Researcher: The target is the peptidase M23 domain-containing protein from Longimonas: MLRRTPDTLHPVIYFPEETPSPVVDLTETYDREQLRAMTWAIGRYNEVRTQAMYSTPQYDAARRVHMGIDIWAPAGTPVHACAKGVIADCAYHDEPGNYGGTVITRHDTLADAPLWILHGHLARQSAMQHTPGDAIDAGAIIGALGDAHENGGWVPHLHIQLAWHAPKQADYPGVVRLDERAAAVQRYPDPRWVLGPVY

The starting binder is this nanobody: QVQLQESGGGLVQAGGSLRLSCAASGSISSNYEMGWYRQAPGKQRELVAAIFDDGFTIYANSVKGRFTISRDNAANTVYLQMNSLKPEDTAVYYCNVETYRGSWYSTDYWGQGTQVTVSS

Computed backbone of the complex, before any changes:
Amino acid sequence: MLRRTPDTLHPVIYFPEETPSPVVDLTETYDREQLRAMTWAIGRYNEVRTQAMYSTPQYDAARRVHMGIDIWAPAGTPVHACAKGVIADCAYHDEPGNYGGTVITRHDTLADAPLWILHGHLARQSAMQHTPGDAIDAGAIIGALGDAHENGGWVPHLHIQLAWHAPKQADYPGVVRLDERAAAVQRYPDPRWVLGPVY
Amino acid sequence: QVQLQESGGGLVQAGGSLRLSCAASGSISSNYEMGWYRQAPGKQRELVAAIFDDGFTIYANSVKGRFTISRDNAANTVYLQMNSLKPEDTAVYYCNVETYRGSWYSTDYWGQGTQVTVSS
């Protein structure tokens, strides 16, 4: 169970101070031109999405529930550790539509049990600089957002996802079936516990 | 390709017990999770219980305290112990294996289903 959000959590990503962060509706469409124009937009946790959001042939047509939060921001934007912890794993997932550069951190002080945080769609070299087990301080830069050629083919954004269990192969399912939703929210809690009320 | 074989369903009186099992065969090349779902006539399929390879379990509120899911990883077999059965537990029970990779990719495998009927 997550504890109350500590007052001292470091931002994972710095939003521009005077720019509103609109919530984008990704339930039906993935509009690349709109997303490029709407920097600093938020894609919601627990949002039901269709195949139009995911255009690669290996995706099945059924509706899926998003288990992270997306933060649409320019390539090169730094991504920070929200708290003291360790690098649990890192990988480069180079398939179209996948996470690209990926860093998963483990934090033992944010909850009554260990919490893992996946940071996806990072630039390859920035994600792969780490060795699992490396200690990290709150606010340490752990990577930077990647451009489409190394982030899985997406308009640049952060996918951030929390998990109560250790990863395998630096991986968590970014979406789940609609009939798994109730189970999945227990396994992949709302990233707003770490990010704050970004919406 | 994964094939799933369920067993253990049947007719039981209210208050009774049944144990379902599901053996998975074939090659699983990705991370995977196993679970039991059920579907009563005219209703949507719903999760009953899921168990993950690290032993974490999740139960529908309607079965907590009465049902126990377990797995034998060496045998790729999942079990559902159903105690204190009620007429509203009557449904076809399906075994599910879901494989996943990355931000979007997943594949589902389903058994043929086994009927559970709880008479009052």
């Amino acid at each position: 169970m997550l504890r109350r959000t500590p007052d001292t959590l470091h931002p994972v990503i710095y939003f521009p101070e005077e720019t509103p962060s609109p919530v984008v509706d990704l339930t039906e469409t993935y509009d690349r031109e709109q997303l490029r124009a709407m920097t600093w937009a938020i894609g919601r946790y627990n949002e039901v999405r269709t195949q139009a959001m995911y255009s690669t042939p290996q995706y099945d047509a059924a509706r899926r529930v998003h288990m992270g939060i997306d933060i649409w921001a320019p390539a090169g934007t730094p991504v920070h550790a929200c708290a003291k912890g360790v690098i649990a794993d890192c990988a480069y997932h180079d398939e179209p539509g996948n996470y690209g550069g990926t860093v998963i951190t483990r934090h033992d002080t944010l909850a009554d049990a260990p919490l893992w945080i996946l940071h996806g769609h990072l630039a390859r070299q920035s994600a792969m600089q780490h060795t699992p087990g490396d200690a990290i301080d709150a606010g340490a830069i752990i990577g930077a957002l990647g451009d489409a050629h190394e982030n899985g083919g997406w308009v640049p954004h952060l996918h951030i996802q929390l998990a109560w269990h250790a990863p395998k192969q630096a991986d968590y399912p970014g979406v789940v079936r609609l009939d798994e939703r109730a189970a999945a929210v227990q396994r992949y809690p709302d990233p707003r516990w770490v990010l704050g009320p970004v919406y | 390709q994964v094939q799933l074989q369920e067993s253990g369903g049947g007719l039981v009186q209210a208050g009774g017990s049944l144990r379902l099992s599901c053996a998975a065969s074939g090659s699983i090349s990705s991370n995977y999770e196993m679970g039991w779902y059920r579907q009563a006539p005219g209703k949507q399929r719903e999760l009953v219980a899921a168990i993950f390879d690290d032993g974490f379990t999740i139960y529908a509120n309607s079965v907590k305290g009465r049902f126990t899911i377990s797995r034998d990883n060496a045998a790729n077999t999942v079990y559902l112990q159903m105690n204190s059965l009620k007429p509203e537990d009557t449904a076809v029970y399906y075994c599910n294996v879901e494989t996943y990779r990355g931000s979007w990719y997943s594949t589902d495998y389903w058994g043929q289903g086994t009927q559970v009927t709880v008479s009052s």

Modeller: All structures and binding effects here are computed predictions, not measurements.

Researcher: Should I expect the nanobody mutation G102R to leave binding intact, or change it?

Modeller: The prediction is a change for the worse. Gly102, in the binder's CDR3 loop, makes backbone hydrogen bonds to target Asp171 and Gly174. With arginine, no reliable binding pose emerges, perhaps because such a close approach leaves little room for a side chain. The starting design remains the baseline.

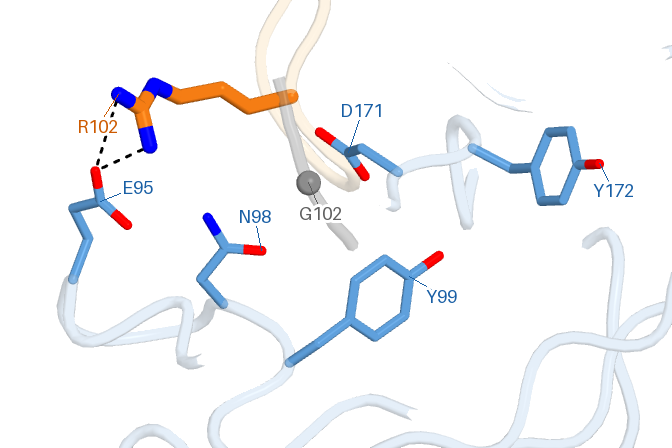
G102R near target Asn98, Asp171 and Tyr172, with the old side chain gray, the new one orange and target residues blue. Only one of the repeated predictions is pictured each time, with dashes for its possible hydrogen bonds; only those that persist from model to model count as bonds in the text.

Researcher: Assume E98R+W104V+D108K is introduced. Is binding predicted to drop?

Modeller: Yes, it's predicted to drop, so the baseline stays. Binder Glu98 and Asp108 both form salt bridges with target Arg177, while binder Trp104 lies against target Tyr54, Tyr59, Arg64 and Val175. The variant cannot be placed confidently. Reversing both charges plausibly repels that arginine, but the three effects can't be separated.

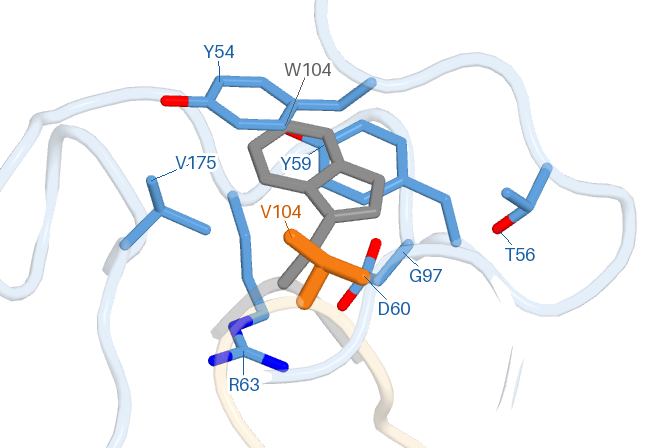
W104V near target Tyr54, Tyr59 and Val175.

Researcher: Where does W104L land relative to the baseline?

Modeller: Above it in the predictions, so it becomes the baseline. Leucine keeps tryptophan's contacts with target Tyr54 and Val175, and trades Tyr59 and Arg64 for Thr56, Gly97 and Trp154. A smaller hydrophobic side chain may settle better into this partly aromatic patch.

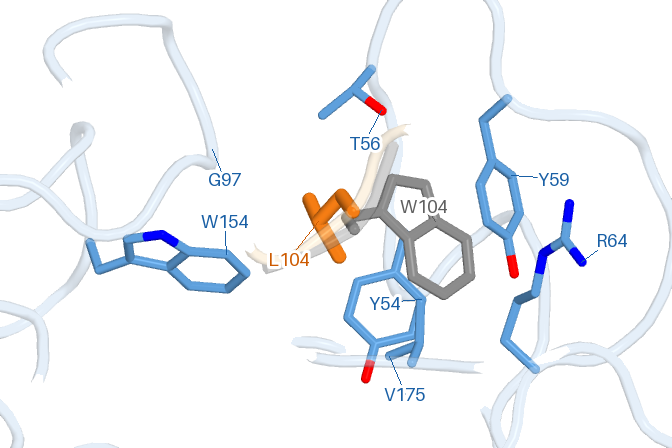
W104L among target Tyr54, Tyr59, Trp154 and Val175.

Researcher: Would E98Y bind more weakly than this baseline, or more strongly?

Modeller: More weakly, by prediction, and it isn't kept. Tyrosine cannot replace the salt bridge from binder Glu98 to target Arg177, and its placement is uncertain. That bridge seems to outweigh any repulsion between the glutamate and nearby target Glu180.

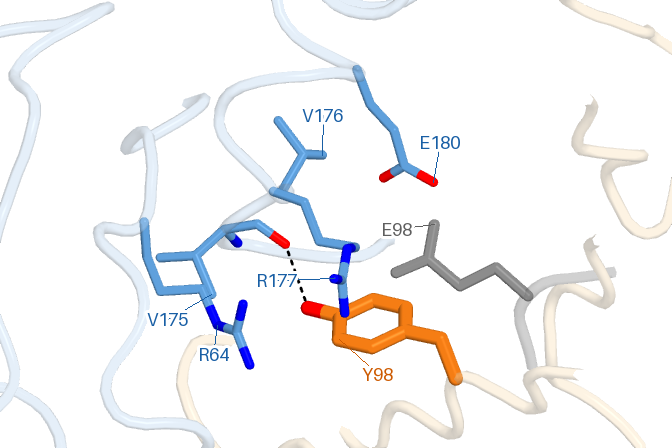
E98Y near target Arg177 and Glu180.

Researcher: With Leu104 in the binder, should I expect G102R to leave binding intact?

Modeller: No, predicted binding gets much worse, so glycine stays. Its backbone still bonds to target Asp171 in the baseline, and arginine again yields no dependable pose, consistent with crowding.

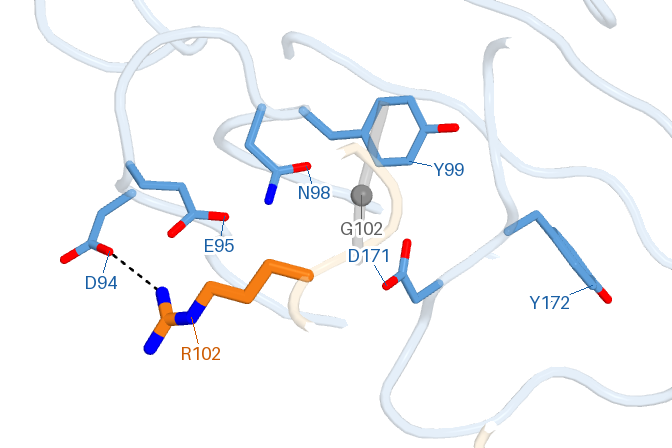
G102R near target Glu95, Tyr99 and Asp171.

Researcher: Suppose N96V+G102T is introduced. Is binding predicted to drop?

Modeller: Yes, a drop is predicted, and neither is kept. Binder Asn96, in CDR3, only grazes target Arg177, while binder Gly102 bonds to target Asp171. The new contacts are uncertain. Even threonine may be too large at 102, though losing the polar asparagine could also matter.

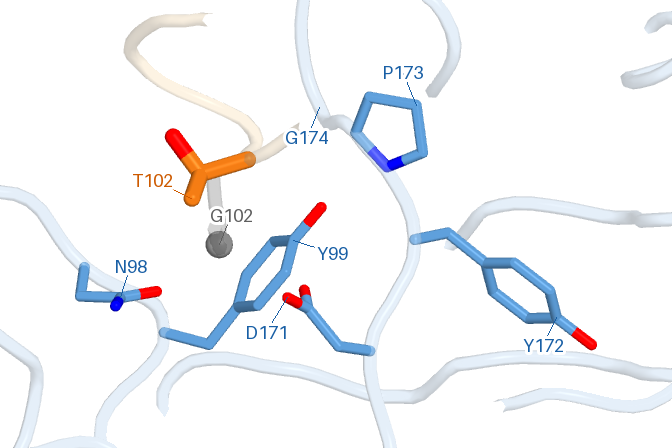
G102T laid onto the earlier design's pose, near target Asp171, Pro173 and Gly174.

Researcher: Where does S103A+S106F land?

Modeller: It's predicted above the baseline, and both CDR3 mutations carry forward. Binder Ala103 loses serine's hydrogen bonds to target Gly97 and Val175, but still nestles against Asn98 and Tyr99, keeping its backbone bond to Asn98. Binder Ser106 only brushes target Arg64, whereas phenylalanine rests on Arg63, Pro173 and Val175. Elsewhere, binder Asn96 gains a hydrogen bond to target Arg177. Added nonpolar contact may help, but this design alone can't assign credit.

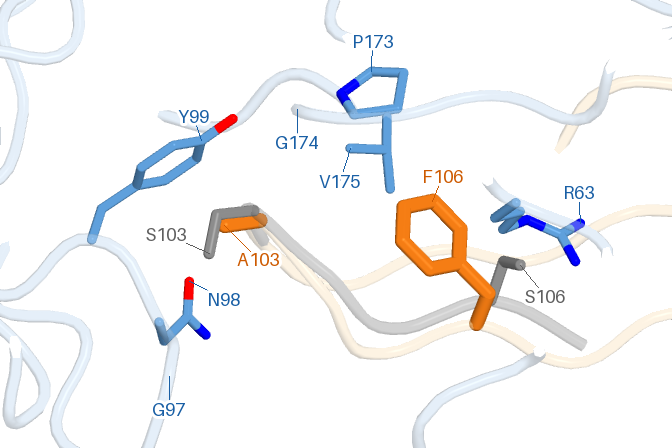
S103A+S106F with target Arg63, Asn98, Tyr99 and Pro173.

Researcher: Would I58V bind more weakly or more strongly?

Modeller: More strongly, the prediction says, and it joins the baseline. At this CDR2 position, both isoleucine and the shorter valine touch Ala183 and Gln186 on a target helix, so the contacts don't explain the gain.

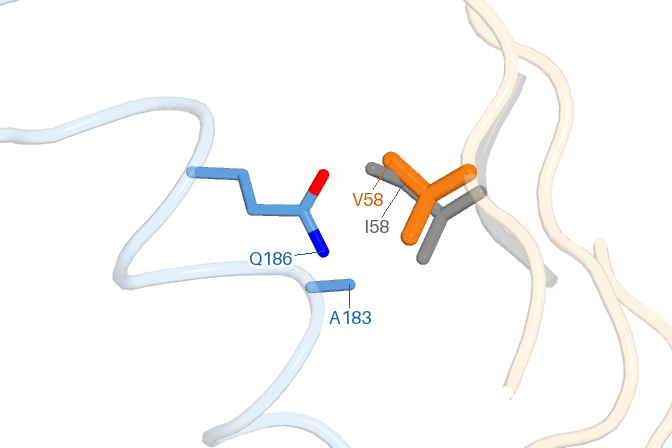
I58V beside target Ala183 and Gln186.

Researcher: Should I expect G102H+L104K to change binding?

Modeller: Yes, it's predicted to be far worse, and the baseline stands. Binder Gly102 bonds to target Asp171, and binder Leu104 sits against target Tyr54, Tyr59, Gly97 and Trp154. No trustworthy pose emerges for the variant. Histidine may crowd the loop, and lysine may bring charge into a largely nonpolar patch.

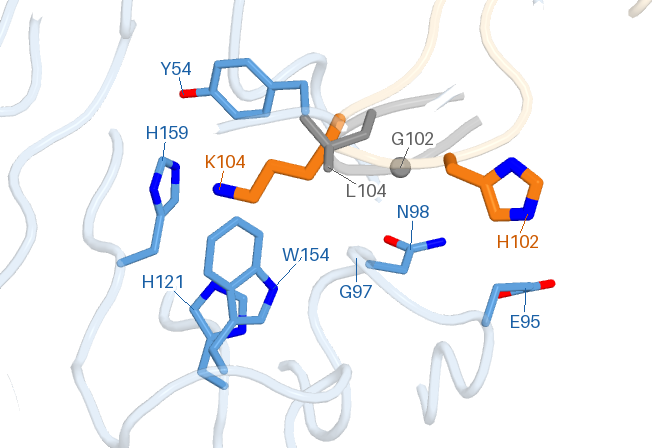
G102H+L104K near target Tyr54, Asn98 and Trp154.

Researcher: Assume E33D+F56L is introduced. Is binding predicted to drop?

Modeller: Yes, the predicted drop is large, so the pair is discarded. In CDR1, binder Glu33 sits near the like-charged target Glu180, whereas aspartate forms a salt bridge with target Arg187. In CDR2, leucine touches that arginine as phenylalanine does. However, binder Arg45 loses its salt bridge to target Asp179, and binder Val58 loses contact with target Gln186. A local gain may come at the cost of the wider fit.

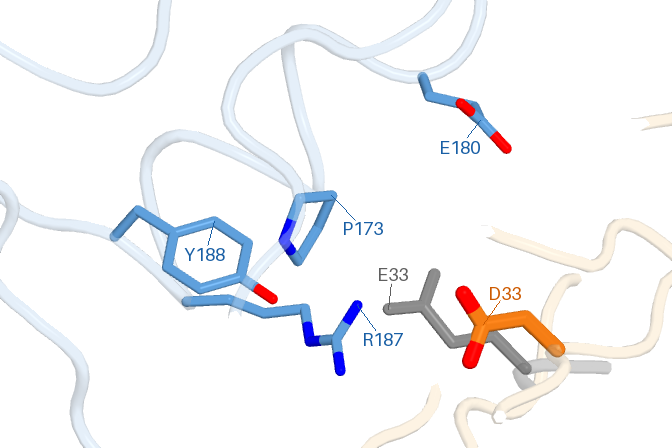
E33D near target Glu180 and Arg187.

Researcher: Where does the reversion F106S land?

Modeller: About on par in the predictions, so the baseline keeps phenylalanine. Serine gives up the packing against target Arg63, Pro173 and Val175, while binder Ala103 gains backbone hydrogen bonds to target Gly174 and Val175. Those may compensate, or the ring may add little, which would point to S103A for the earlier gain.

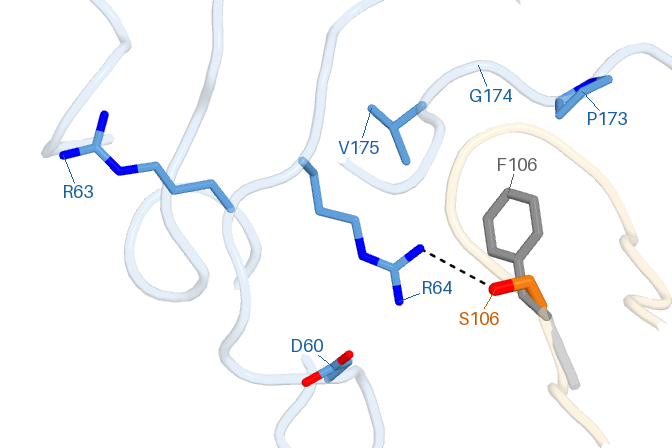
F106S near target Arg63, Pro173 and Val175.

Researcher: Would D53W+R101V bind more weakly or more strongly?

Modeller: Weaker binding is expected, and neither is kept. Two salt bridges disappear: CDR2 Asp53 to target Lys168, and CDR3 Arg101 to target Glu95. Tryptophan leans on target His165 and Lys168, while valine hardly reaches target Asp171. That packing apparently doesn't repay the lost charge pairs.

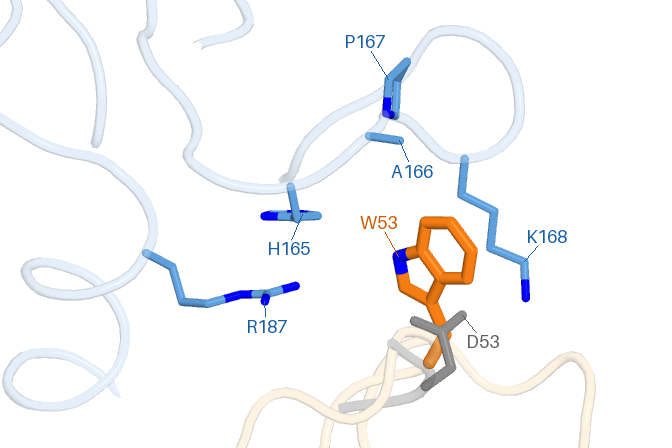
D53W near target His165 and Lys168.

Researcher: Should I expect E33D+V58D+D108E to leave binding intact, or change it?

Modeller: The predicted change is for the better, and all three enter the baseline. Binder Asp33 stays near target Glu180, and binder Asp58 touches target Ala183 but not Gln186. The longer binder Glu108 keeps the salt bridge to target Arg177 and loses one to Arg63, but escapes the like charges of target Asp60 and Glu180. Binder Tyr37 gains a hydrogen bond to target Asp179 as binder Arg45 loses its bridge there, and binder Phe52 adds contact with target Glu180 and Ala183. Less repulsion and a resettled interface may both contribute.

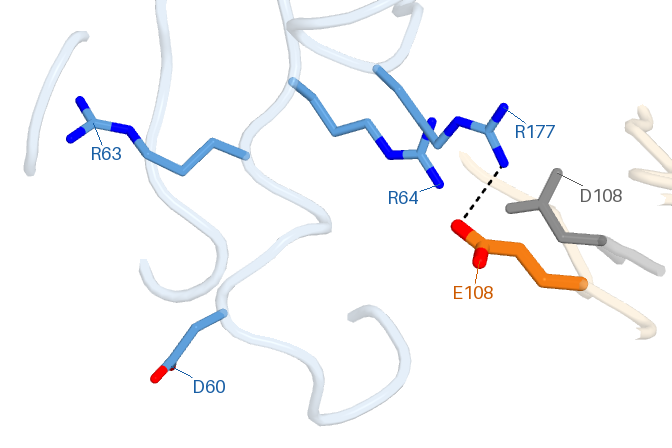
D108E among target Asp60, Arg63, Arg64 and Arg177.

Researcher: Suppose D58V restores the valine. Is binding predicted to drop?

Modeller: Yes, it's predicted to drop sharply, so aspartate stays. Valine regains target Gln186, but binder Tyr37 loses its hydrogen bond to target Asp179, and binder Phe52 and Phe56 lose contact with target Glu180 and Ala183, respectively. Aspartate matters in this background, perhaps through how its neighbours sit, since its own contacts don't explain the effect.

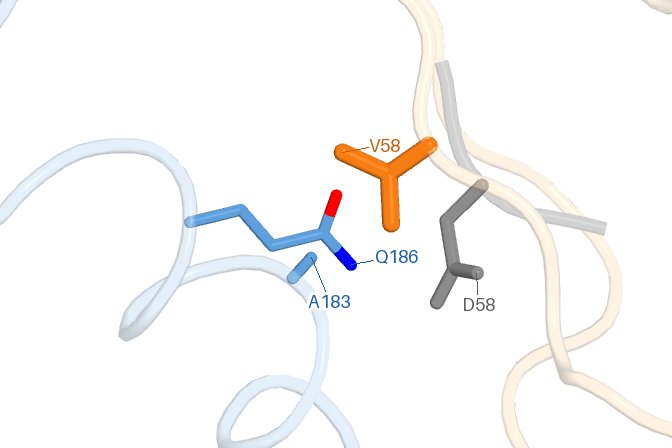
D58V beside target Ala183 and Gln186.

Researcher: Where does Y105G land relative to the baseline?

Modeller: Above it, by prediction, and it is kept. Binder Tyr105 lies against target Glu95, Pro96 and Asn98 and hydrogen-bonds to the Pro96 backbone, whereas glycine only skims target Pro173, Gly174 and Val175. Elsewhere, binder Asp53 regains its salt bridge to target Lys168 and binder Tyr100 gains a hydrogen bond to target Arg187, though binder Tyr37 loses its bond to target Asp179. Glycine's flexibility may let CDR3 settle in a way that serves the whole interface.

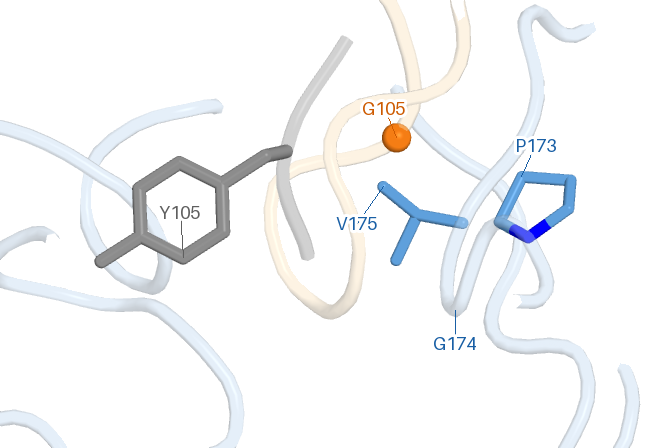
Y105G near target Pro173, Gly174 and Val175, with the old binder laid onto the new pose.

Researcher: Which design is best overall?

Modeller: The one carrying E33D+I58D+S103A+W104L+Y105G+S106F+D108E. It is predicted to be far better than the start, with a confidently modelled interface: QVQLQESGGGLVQAGGSLRLSCAASGSISSNYDMGWYRQAPGKQRELVAAIFDDGFTDYANSVKGRFTISRDNAANTVYLQMNSLKPEDTAVYYCNVETYRGALGFTEYWGQGTQVTVSS

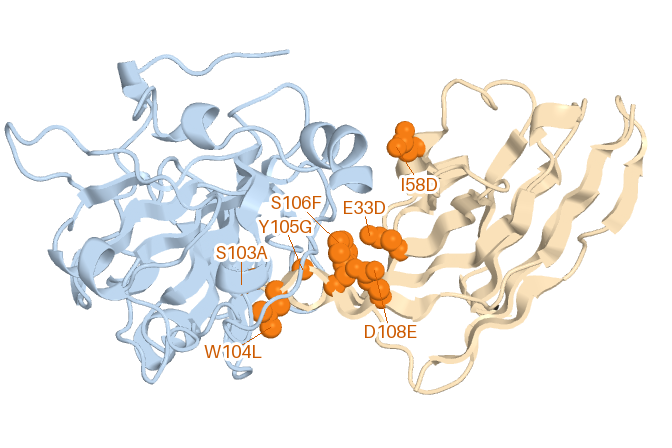
The whole final complex, with the target pale blue, the binder pale orange and side chains that differ from the start as orange spheres.

Researcher: What does this target want from a binder?

Modeller: The predictions favor compact residues in CDR3: Gly102 for backbone bonds to target Asp171 and Gly174, Ala103 against target Asn98 and Tyr99, hydrophobic Leu104 against target Tyr54, and glycine at 105. The ring at binder position 106 looks optional.

Around these, they favor complementary charges: binder Glu98 and Glu108 with target Arg177, binder Asp53 with target Lys168, and binder Arg101 with target Glu95. Beside target Ala183, binder position 58 fares best with aspartate among the residues tried.

They argue against larger residues at binder position 102 and against giving up those charge pairs. Lysine at 104 and leucine at 56 are also suspect, though each appears only alongside another mutation.